The target is bacterial adenylate kinase.

Target sequence: MNLIFLGPPGAGKGTVASKLVATAGLEHLSTGDMLREEMKKGTELGKLAKQYIEEGKLVPDSVIIDMVKGRLSKTQAGIMFDGFPRTVAQAEALDAIAKIDAVINLYTTVDVVVERIGGRRLCRQCGAVYNVSWYKEETCEKCGGELYTRADDTEETIRKRFDVYLAETAPLVEYYKAKGLVHDIDANGDIQTKVDAISEIIERVK

Starting minibinder sequence: DRREAVRELFRELARALPRYAVRFEARVEEVIAEAESPDEEALYRDLRAYFSEFPDGDQLTAILDAVVERLRQ

A model of the two together, with the target as the first chain:
């Protein structure tokens, strides 16, 4: 069984994915982890990817697809894809080598993302993360360092990033909707409710 | 020269990902100010977290890791 997991920053995708992998027995495929493993092992594809990475270039889709083929030949339960595909071209290439059984689309509102990201504060010294929703001091409680807001964590910037995310993913979502594979899951609410809903979808599509 | 290395990283990434160039330009000056801080590991941790939030985050963090390795020579 193969799933695609979609969601904007702030949707809780990583935590939900971690719990689903533990219960469903799927391999969680992060393209970054796959790239790092192939390069560390010095495989043919890893050497090729390393050339691109060391030049500051993205690895071509064809190289990524060839790595995915290798993982598909070795998996017993299937793969949960995270971070790939991101474009329709990538989705078409993936469809040529794997059957996708469901696309889990975690959705949220921009107001929720603004609250989560816009309230974020970081310590300049130790990197500890705080949020004004539960932390009101201006210095880090761990090391005393100054807290700051990243330049792109303003409400205006967050709203633009959310709009860009939706625009970039819309063709991908429509591609899979045309195939009847998309399941929209509300990212708001507790983690276990999301895990239970997705687990029910997994049982239905088995 | 840490400042110039950070500027060069953002230039290369902006060339590779022109749809993010405006966001990279907004971030680079904030990061340059942080690069004058004493803790190099904090700088790279913050850059890694920043890049991981992008749709291409898996590859961006791999590129960052390769650049950091070269800078430690």
């Amino acid at each position: 069984m193969n799933l695609i997991f979609l969601g904007p920053p702030g949707a809780g995708k990583g935590t939900v994915a971690s719990k689903l992998v533990a219960t469903a027995g799927l391999e969680h495929l992060s393209t970054g982890d796959m790239l790092r493993e192939e390069m560390k092992k010095g495989t043919e594809l890893g050497k090729l990817a390393k050339q691109y990475i060391e030049e500051g270039k993205l690895v071509p889709d064809s190289v990524i697809i060839d790595m995915v083929k290798g993982r598909l030949s070795k998996t017993q339960a299937g793969i949960m894809f995270d971070g790939f595909p991101r474009t329709v071209a990538q989705a078409e290439a993936l469809d040529a080598i794997a059957k996708i059984d469901a696309v889990i689309n975690l959705y949220t509102t921009v107001d929720v993302v603004v609250e989560r990201i816009g309230g974020r504060r970081l310590c300049r010294q130790c990197g500890a993360v705080y949020n004004v929703s539960w932390y009101k001091e201006e210095t880090c409680e761990k090391c005393g360092g100054e807290l700051y807001t990243r330049a792109d964590d303003t409400e205006e910037t967050i709203r633009k990033r959310f709009d860009v995310y939706l625009a970039e993913t819309a063709p991908l979502v429509e591609y899979y909707k045309a195939k009847g594979l998309v399941h929209d899951i509300d990212a708001n609410g507790d983690i276990q409710t999301k895990v239970d809903a997705i687990s029910e979808i997994i049982e239905r599509v088995k | 020269d840490r400042r110039e290395a950070v500027r060069e990283l953002f230039r290369e990434l902006a060339r590779a990902l022109p749809r993010y160039a405006v966001r990279f330009e907004a971030r680079v000056e904030e990061v340059i100010a942080e690069a004058e801080s004493p803790d190099e590991e904090a700088l790279y941790r913050d850059l890694r977290a920043y890049f991981s939030e992008f749709p291409d985050g898996d590859q961006l963090t791999a590129i960052l890791d390769a650049v950091v390795e070269r800078l430690r020579q």

All structures and binding changes described here are computational predictions, not laboratory measurements.

The first variant, Glu30→Leu in the binder's second helix, is expected to reduce affinity. Glu30 lies against target Arg150 and Ala151 and hydrogen bonds to the Ala151 backbone. A leucine side chain cannot make that bond, which may be the cost, although the variant has no reliable bound structure to inspect. The starting design remains the parent sequence.

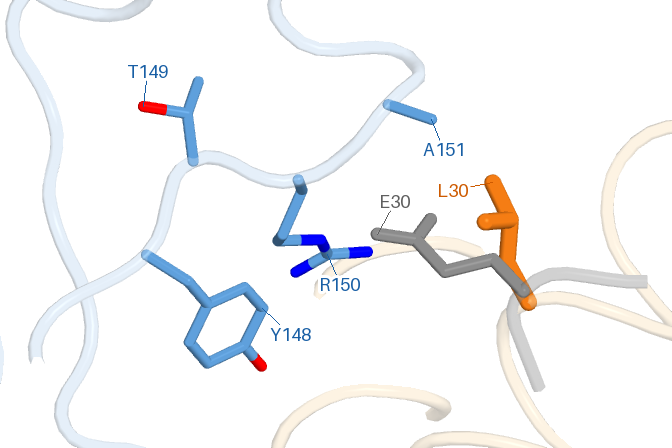
Glu30→Leu, with the old side chain in gray, the new one in orange, and target Tyr148, Thr149, Arg150 and Ala151 in blue. The close-ups each come from a single predicted structure, whose polar contacts are dashed; the text goes by what most predictions agree on, which may be fewer bonds.

Combining Asp39→Ser in a loop with Glu53→Arg in helix 3 is also expected to reduce affinity. Asp39 only grazes target Gln125, whereas Glu53 forms salt bridges with target Arg120, Arg150 and Arg161. Reversing the charge among those arginines is the obvious suspect, but the substitutions come together and the binder's placement is uncertain.

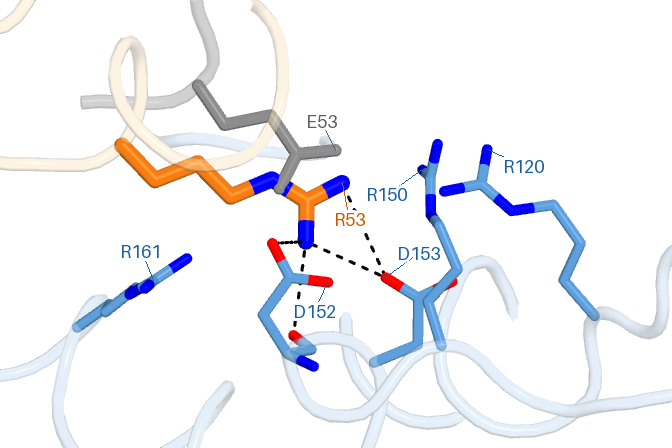
Glu53→Arg beside target Arg120, Arg150, Asp153 and Arg161.

With Asp39→Tyr in the loop and Ile63→Leu in helix 4, predicted affinity falls. Ile63 rests on target Ile53 and Gly56, and moving the branch point of the side chain could spoil that fit. No convincing complex emerges, so an effect of the tyrosine cannot be excluded.

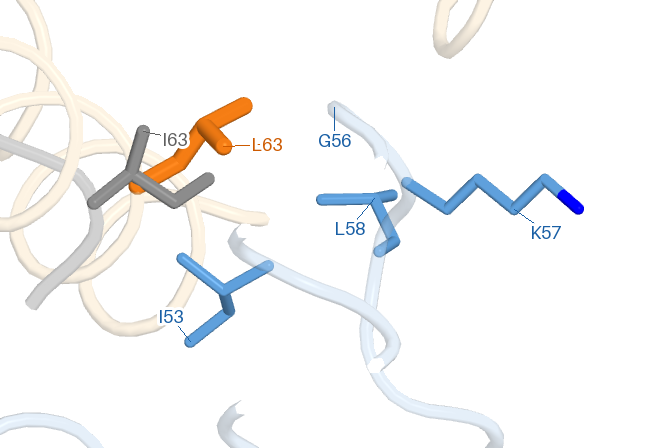
Ile63→Leu with target Ile53, Gly56, Lys57 and Leu58.

Asp58→Leu, in helix 4, is expected to reduce affinity. The aspartate hydrogen bonds to target Ser30 and to the backbone of Thr31 and Gly32. Leucine is similar in size but would presumably cover these polar groups without satisfying them, and the variant finds no well-defined binding mode.

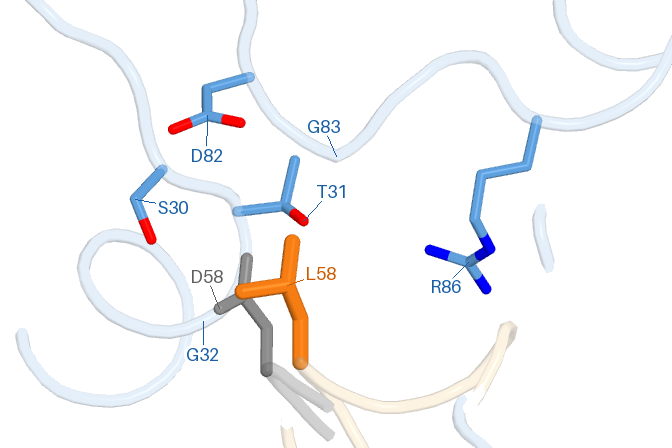
Asp58→Leu near target Ser30, Thr31, Gly32 and Arg86.

Reduced affinity is likewise expected for Arg45→Phe in helix 3. The arginine donates a hydrogen bond to the backbone of target Cys126, which a phenyl ring cannot do. That loss is a plausible cause, though the modelled complex is too uncertain to confirm it.

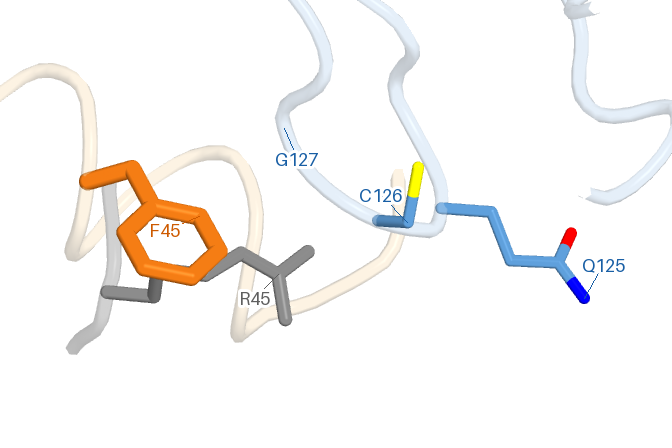
Arg45→Phe next to target Gln125, Cys126 and Gly127.

On its own, Ile63→Met is expected to reduce affinity, and the binder can no longer be placed reliably. Methionine is still hydrophobic, so the surface at target Ile53 and Gly56 may prefer the compact, β-branched shape of isoleucine to a longer, more flexible chain.

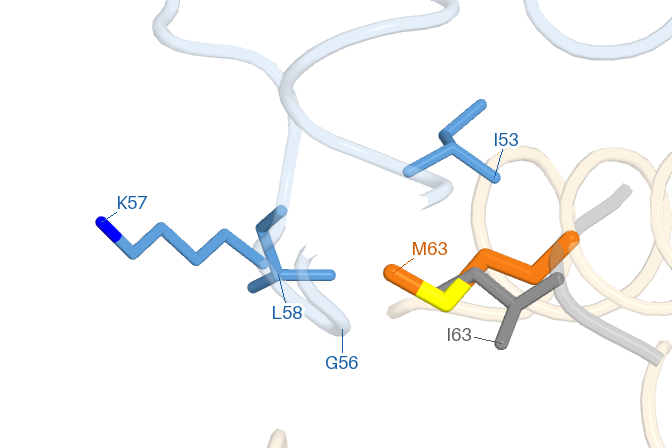
Ile63→Met with target Ile53, Gly56, Lys57 and Leu58.

Gln59→Ile, also in helix 4, lowers the expected affinity. Glutamine does two jobs here, packing against target Leu35, Leu58 and Val59 while its amide bonds to the Val59 backbone. Isoleucine probably lacks both the reach and the polar tip required, but there is no trustworthy structure of the variant to check.

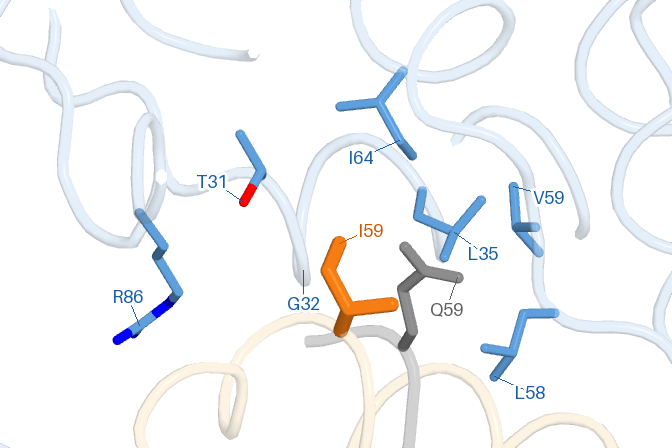
Gln59→Ile among target Leu35, Leu58, Val59 and Ile64.

Together, Tyr50→Asn in helix 3 and Ile63→Ser in helix 4 are expected to reduce affinity. Tyr50 lies against target Arg150 and Asp152, and Ile63 against target Ile53 and Gly56. Smaller polar residues would give up packing at both sites; the docking is unresolved, and neither substitution can be singled out.

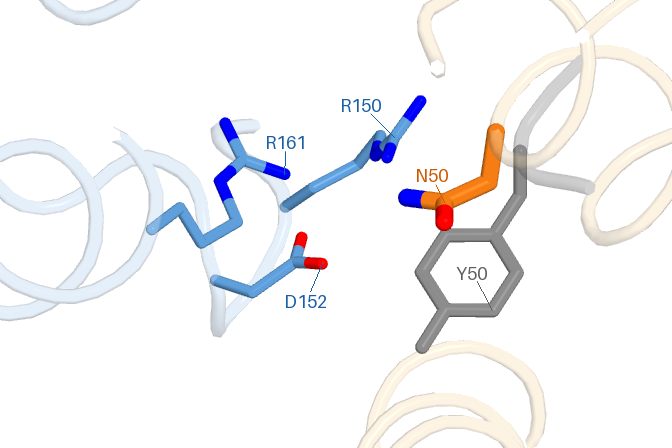
Tyr50→Asn, superposed on the parent's pose, with target Arg150, Asp152 and Arg161.

For Asp46→Tyr in helix 3, the prediction is reduced affinity. Asp46 hydrogen bonds to target Tyr148, and a much longer aromatic side chain is unlikely to preserve that geometry. Where the ring goes in this variant is unclear, because the complex is poorly defined.

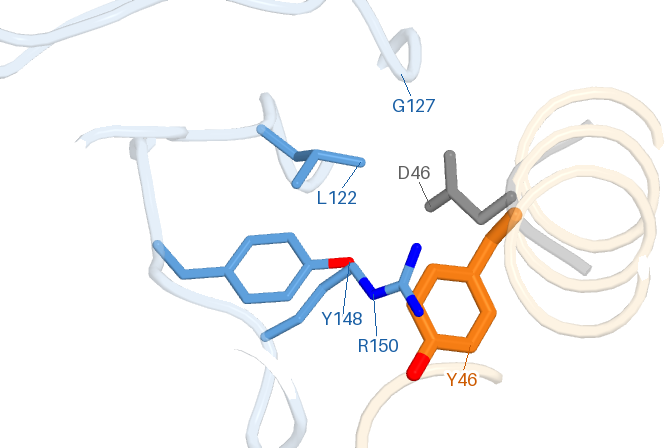
Asp46→Tyr near target Leu122, Gly127, Tyr148 and Arg150.

Glu53→Ile is expected to reduce affinity and yields no dependable bound arrangement. Isoleucine cannot form the salt bridges to target Arg120, Arg150 and Arg161. This single substitution suggests that the carboxylate is worth keeping despite nearby target Asp153, consistent with the earlier charge reversal. The parent sequence is still the starting design.

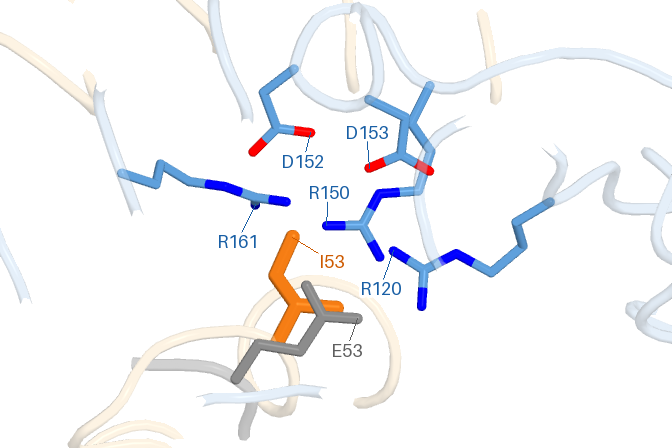
Glu53→Ile, superposed on the parent's pose, with target Arg120, Arg150, Asp153 and Arg161.

Ala62→Leu, in helix 4, is expected to enhance affinity. Alanine reaches only target Ile53, while leucine also meets Leu35 and Arg36, apparently filling space between the target's helices. Binder Asp56 and Ile63 gain packing against target Leu58 and Lys57, respectively. These gains seem to outweigh the losses, which include hydrogen bonds to the target backbone at Thr31 and Ala151. This variant becomes the parent sequence.

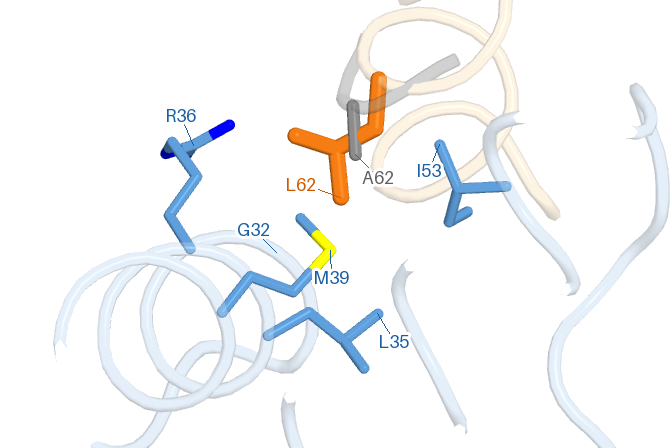
Ala62→Leu among target Leu35, Arg36, Met39 and Ile53.

On that background, Asp46→Tyr with Gln59→Arg is expected to reduce affinity. Tyr46 trades the bond to target Tyr148 for contacts with Arg150 and Asp152. Arg59 keeps the backbone bond to target Val59, reaches Ile64 and pairs with Asp61, but leaves Leu35 and Leu58. The binder shifts, and its Glu53 loses the salt bridges to target Arg120 and Arg150. The new contacts apparently fail to compensate, whichever substitution is responsible.

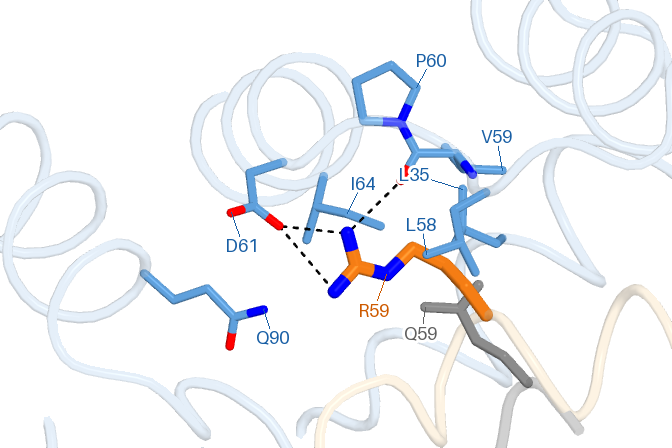
Gln59→Arg with target Leu35, Leu58, Val59, Asp61 and Ile64.

Glu34→Leu in helix 2, paired with Val67→Arg in helix 4, is expected to enhance affinity substantially. In the parent sequence, Glu34 only brushes the target and Val67 makes no consistent contact. Leu34 now sits against target Cys126 and Gly127, and Arg67 is long enough to hydrogen bond to the backbone of target Glu54. As the binder repositions, its Arg23 pairs with target Asp152 and its Arg27 bonds to target Tyr148, while its Glu53 releases target Arg161. Anchoring two separate patches may explain the gain, though the credit cannot be divided. Both substitutions enter the parent sequence.

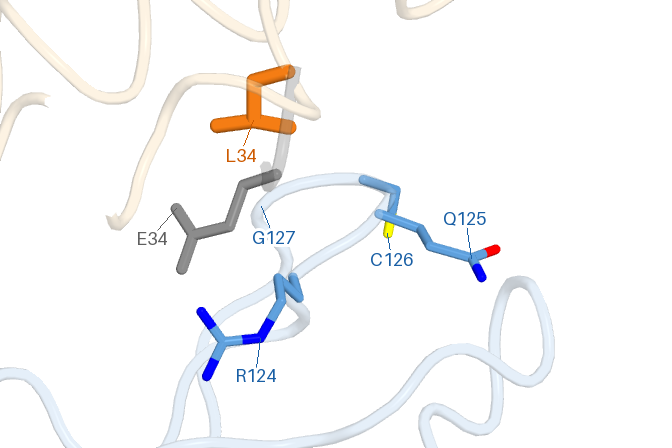
Glu34→Leu, with the old binder superposed on the new pose, beside target Arg124, Gln125, Cys126 and Gly127.

Arg23→Asn in helix 2 reduces the predicted affinity. Arginine packs against target Asp152 and Arg161 and forms a salt bridge with the former; the short, neutral asparagine merely skims target Lys160 and Val164. The binder moves, losing its Arg27 bond to target Tyr148 and its Leu34 packing, so Arg23 probably helps hold this helix in place.

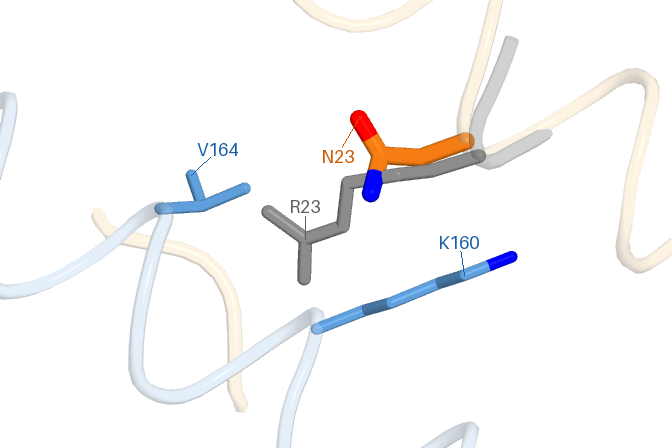
Arg23→Asn, with the old binder superposed on the new pose, near target Lys160 and Val164.

Arg19→Glu, in the same helix, is expected to reduce affinity sharply. Its direct contacts do not explain this, since arginine hardly reaches target Glu168 and glutamate hardly reaches target Leu58. The effect may be indirect: the binder reorients, and its Arg23 abandons target Asp152 and Arg161 for Glu168.

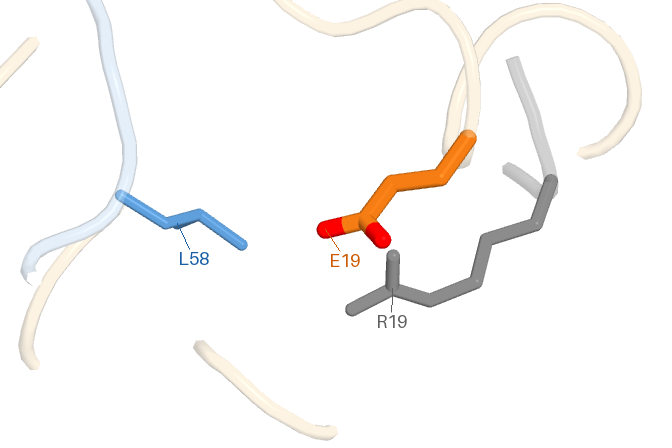
Arg19→Glu, with the old binder superposed on the new pose, near target Leu58.

Thr61→Tyr in helix 4 also brings a large drop in expected affinity. Both side chains make only glancing contact with target Arg36, so there is no clear local explanation. The bulky ring may instead change how the binder sits, as its Leu34 comes away from target Cys126 and Gly127 and its Arg27 stops packing against target Arg150.

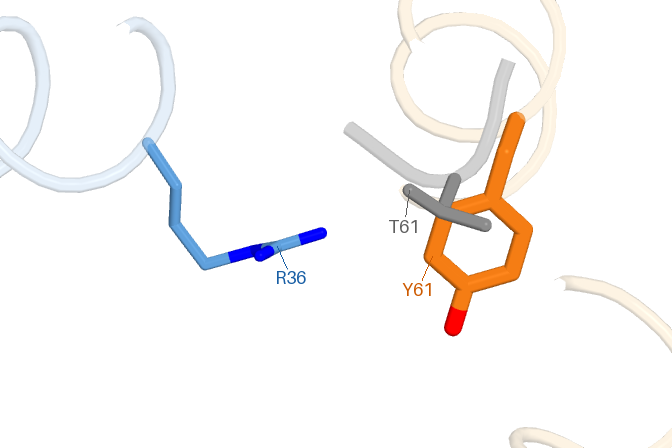
Thr61→Tyr beside target Arg36.

Ala16→Asn, in helix 1, is expected to enhance affinity. Alanine scarcely contacts target Gly56, whereas asparagine hydrogen bonds to the backbone of target Glu55 and Gly56. A short amide seems well matched to these main-chain groups where a target helix gives way to a loop, and the other contacts are undisturbed. Asn16 joins the parent sequence.

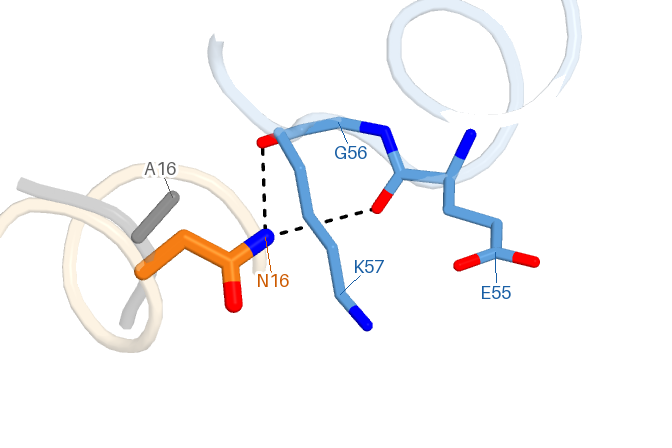
Ala16→Asn with target Glu55, Gly56 and Lys57.

Leu17→Phe in the adjoining loop, combined with Asp58→Tyr, is expected to reduce affinity. Phe17 lies against target Leu58 just as leucine does. Tyr58 packs against target Thr31, Gly32, Leu35 and Ile64 but forfeits the aspartate's hydrogen bonds, and binder Gln59 loses contact with target Leu35. The missing polar bonds would fit the Asp58→Leu result, although Phe17 may contribute. Neither substitution is kept.

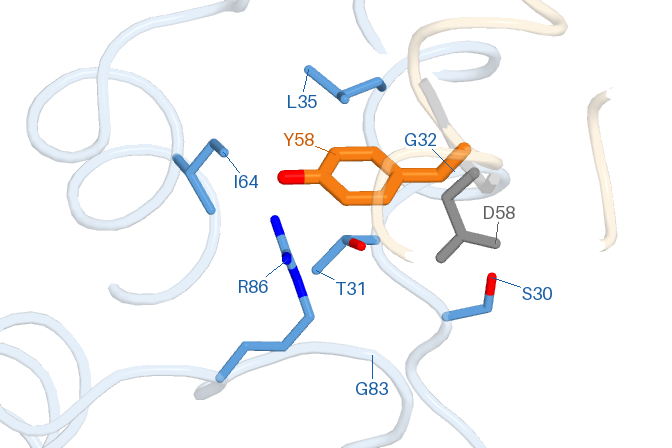
Asp58→Tyr among target Thr31, Gly32, Leu35 and Ile64.

The best design of the series carries Ala16→Asn, Glu34→Leu, Ala62→Leu and Val67→Arg. Its interface is modelled with confidence, and its predicted affinity is far higher than that of the starting design.

Final sequence: DRREAVRELFRELARNLPRYAVRFEARVEEVIALAESPDEEALYRDLRAYFSEFPDGDQLTLILDARVERLRQ

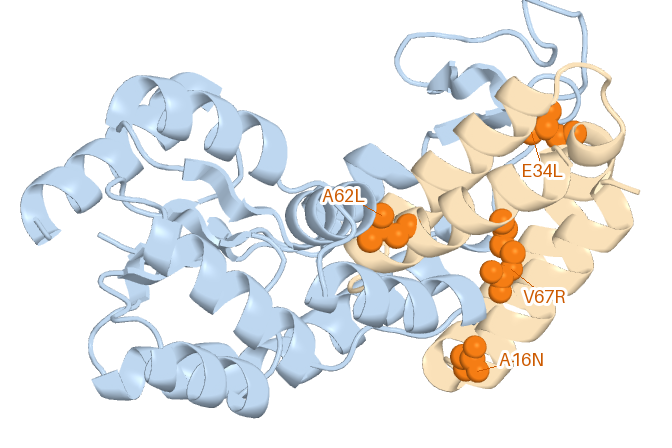
The final complex, with the target in pale blue, the binder in pale orange and the substituted side chains as orange spheres.

The predictions favor a binder that joins well-fitted hydrophobic packing to specific polar anchors. On helix 4, that means leucine at 62 against target Leu35, Arg36 and Ile53, with isoleucine beside it at 63. Binder Asp58 and Gln59 supply hydrogen bonds to the target backbone at Gly32 and Val59, and a short amide at binder position 16 does the same at target Glu55 and Gly56.

Across the interface, they favor an acid at binder position 53 facing target Arg120 and Arg150, and a long basic side chain at 23 reaching target Asp152. Binder Leu34 and Arg67 are favored as a pair, the first against target Cys126 and Gly127 and the second bonding to the target's Glu54 backbone.

They disfavor exchanging the polar anchors for hydrophobic residues, reshaping binder Ile63, reversing the charge of binder Arg19 or placing tyrosine at position 61. Even a residue with little target contact can move the whole binder, and added contacts appear to help only when they outweigh those they displace.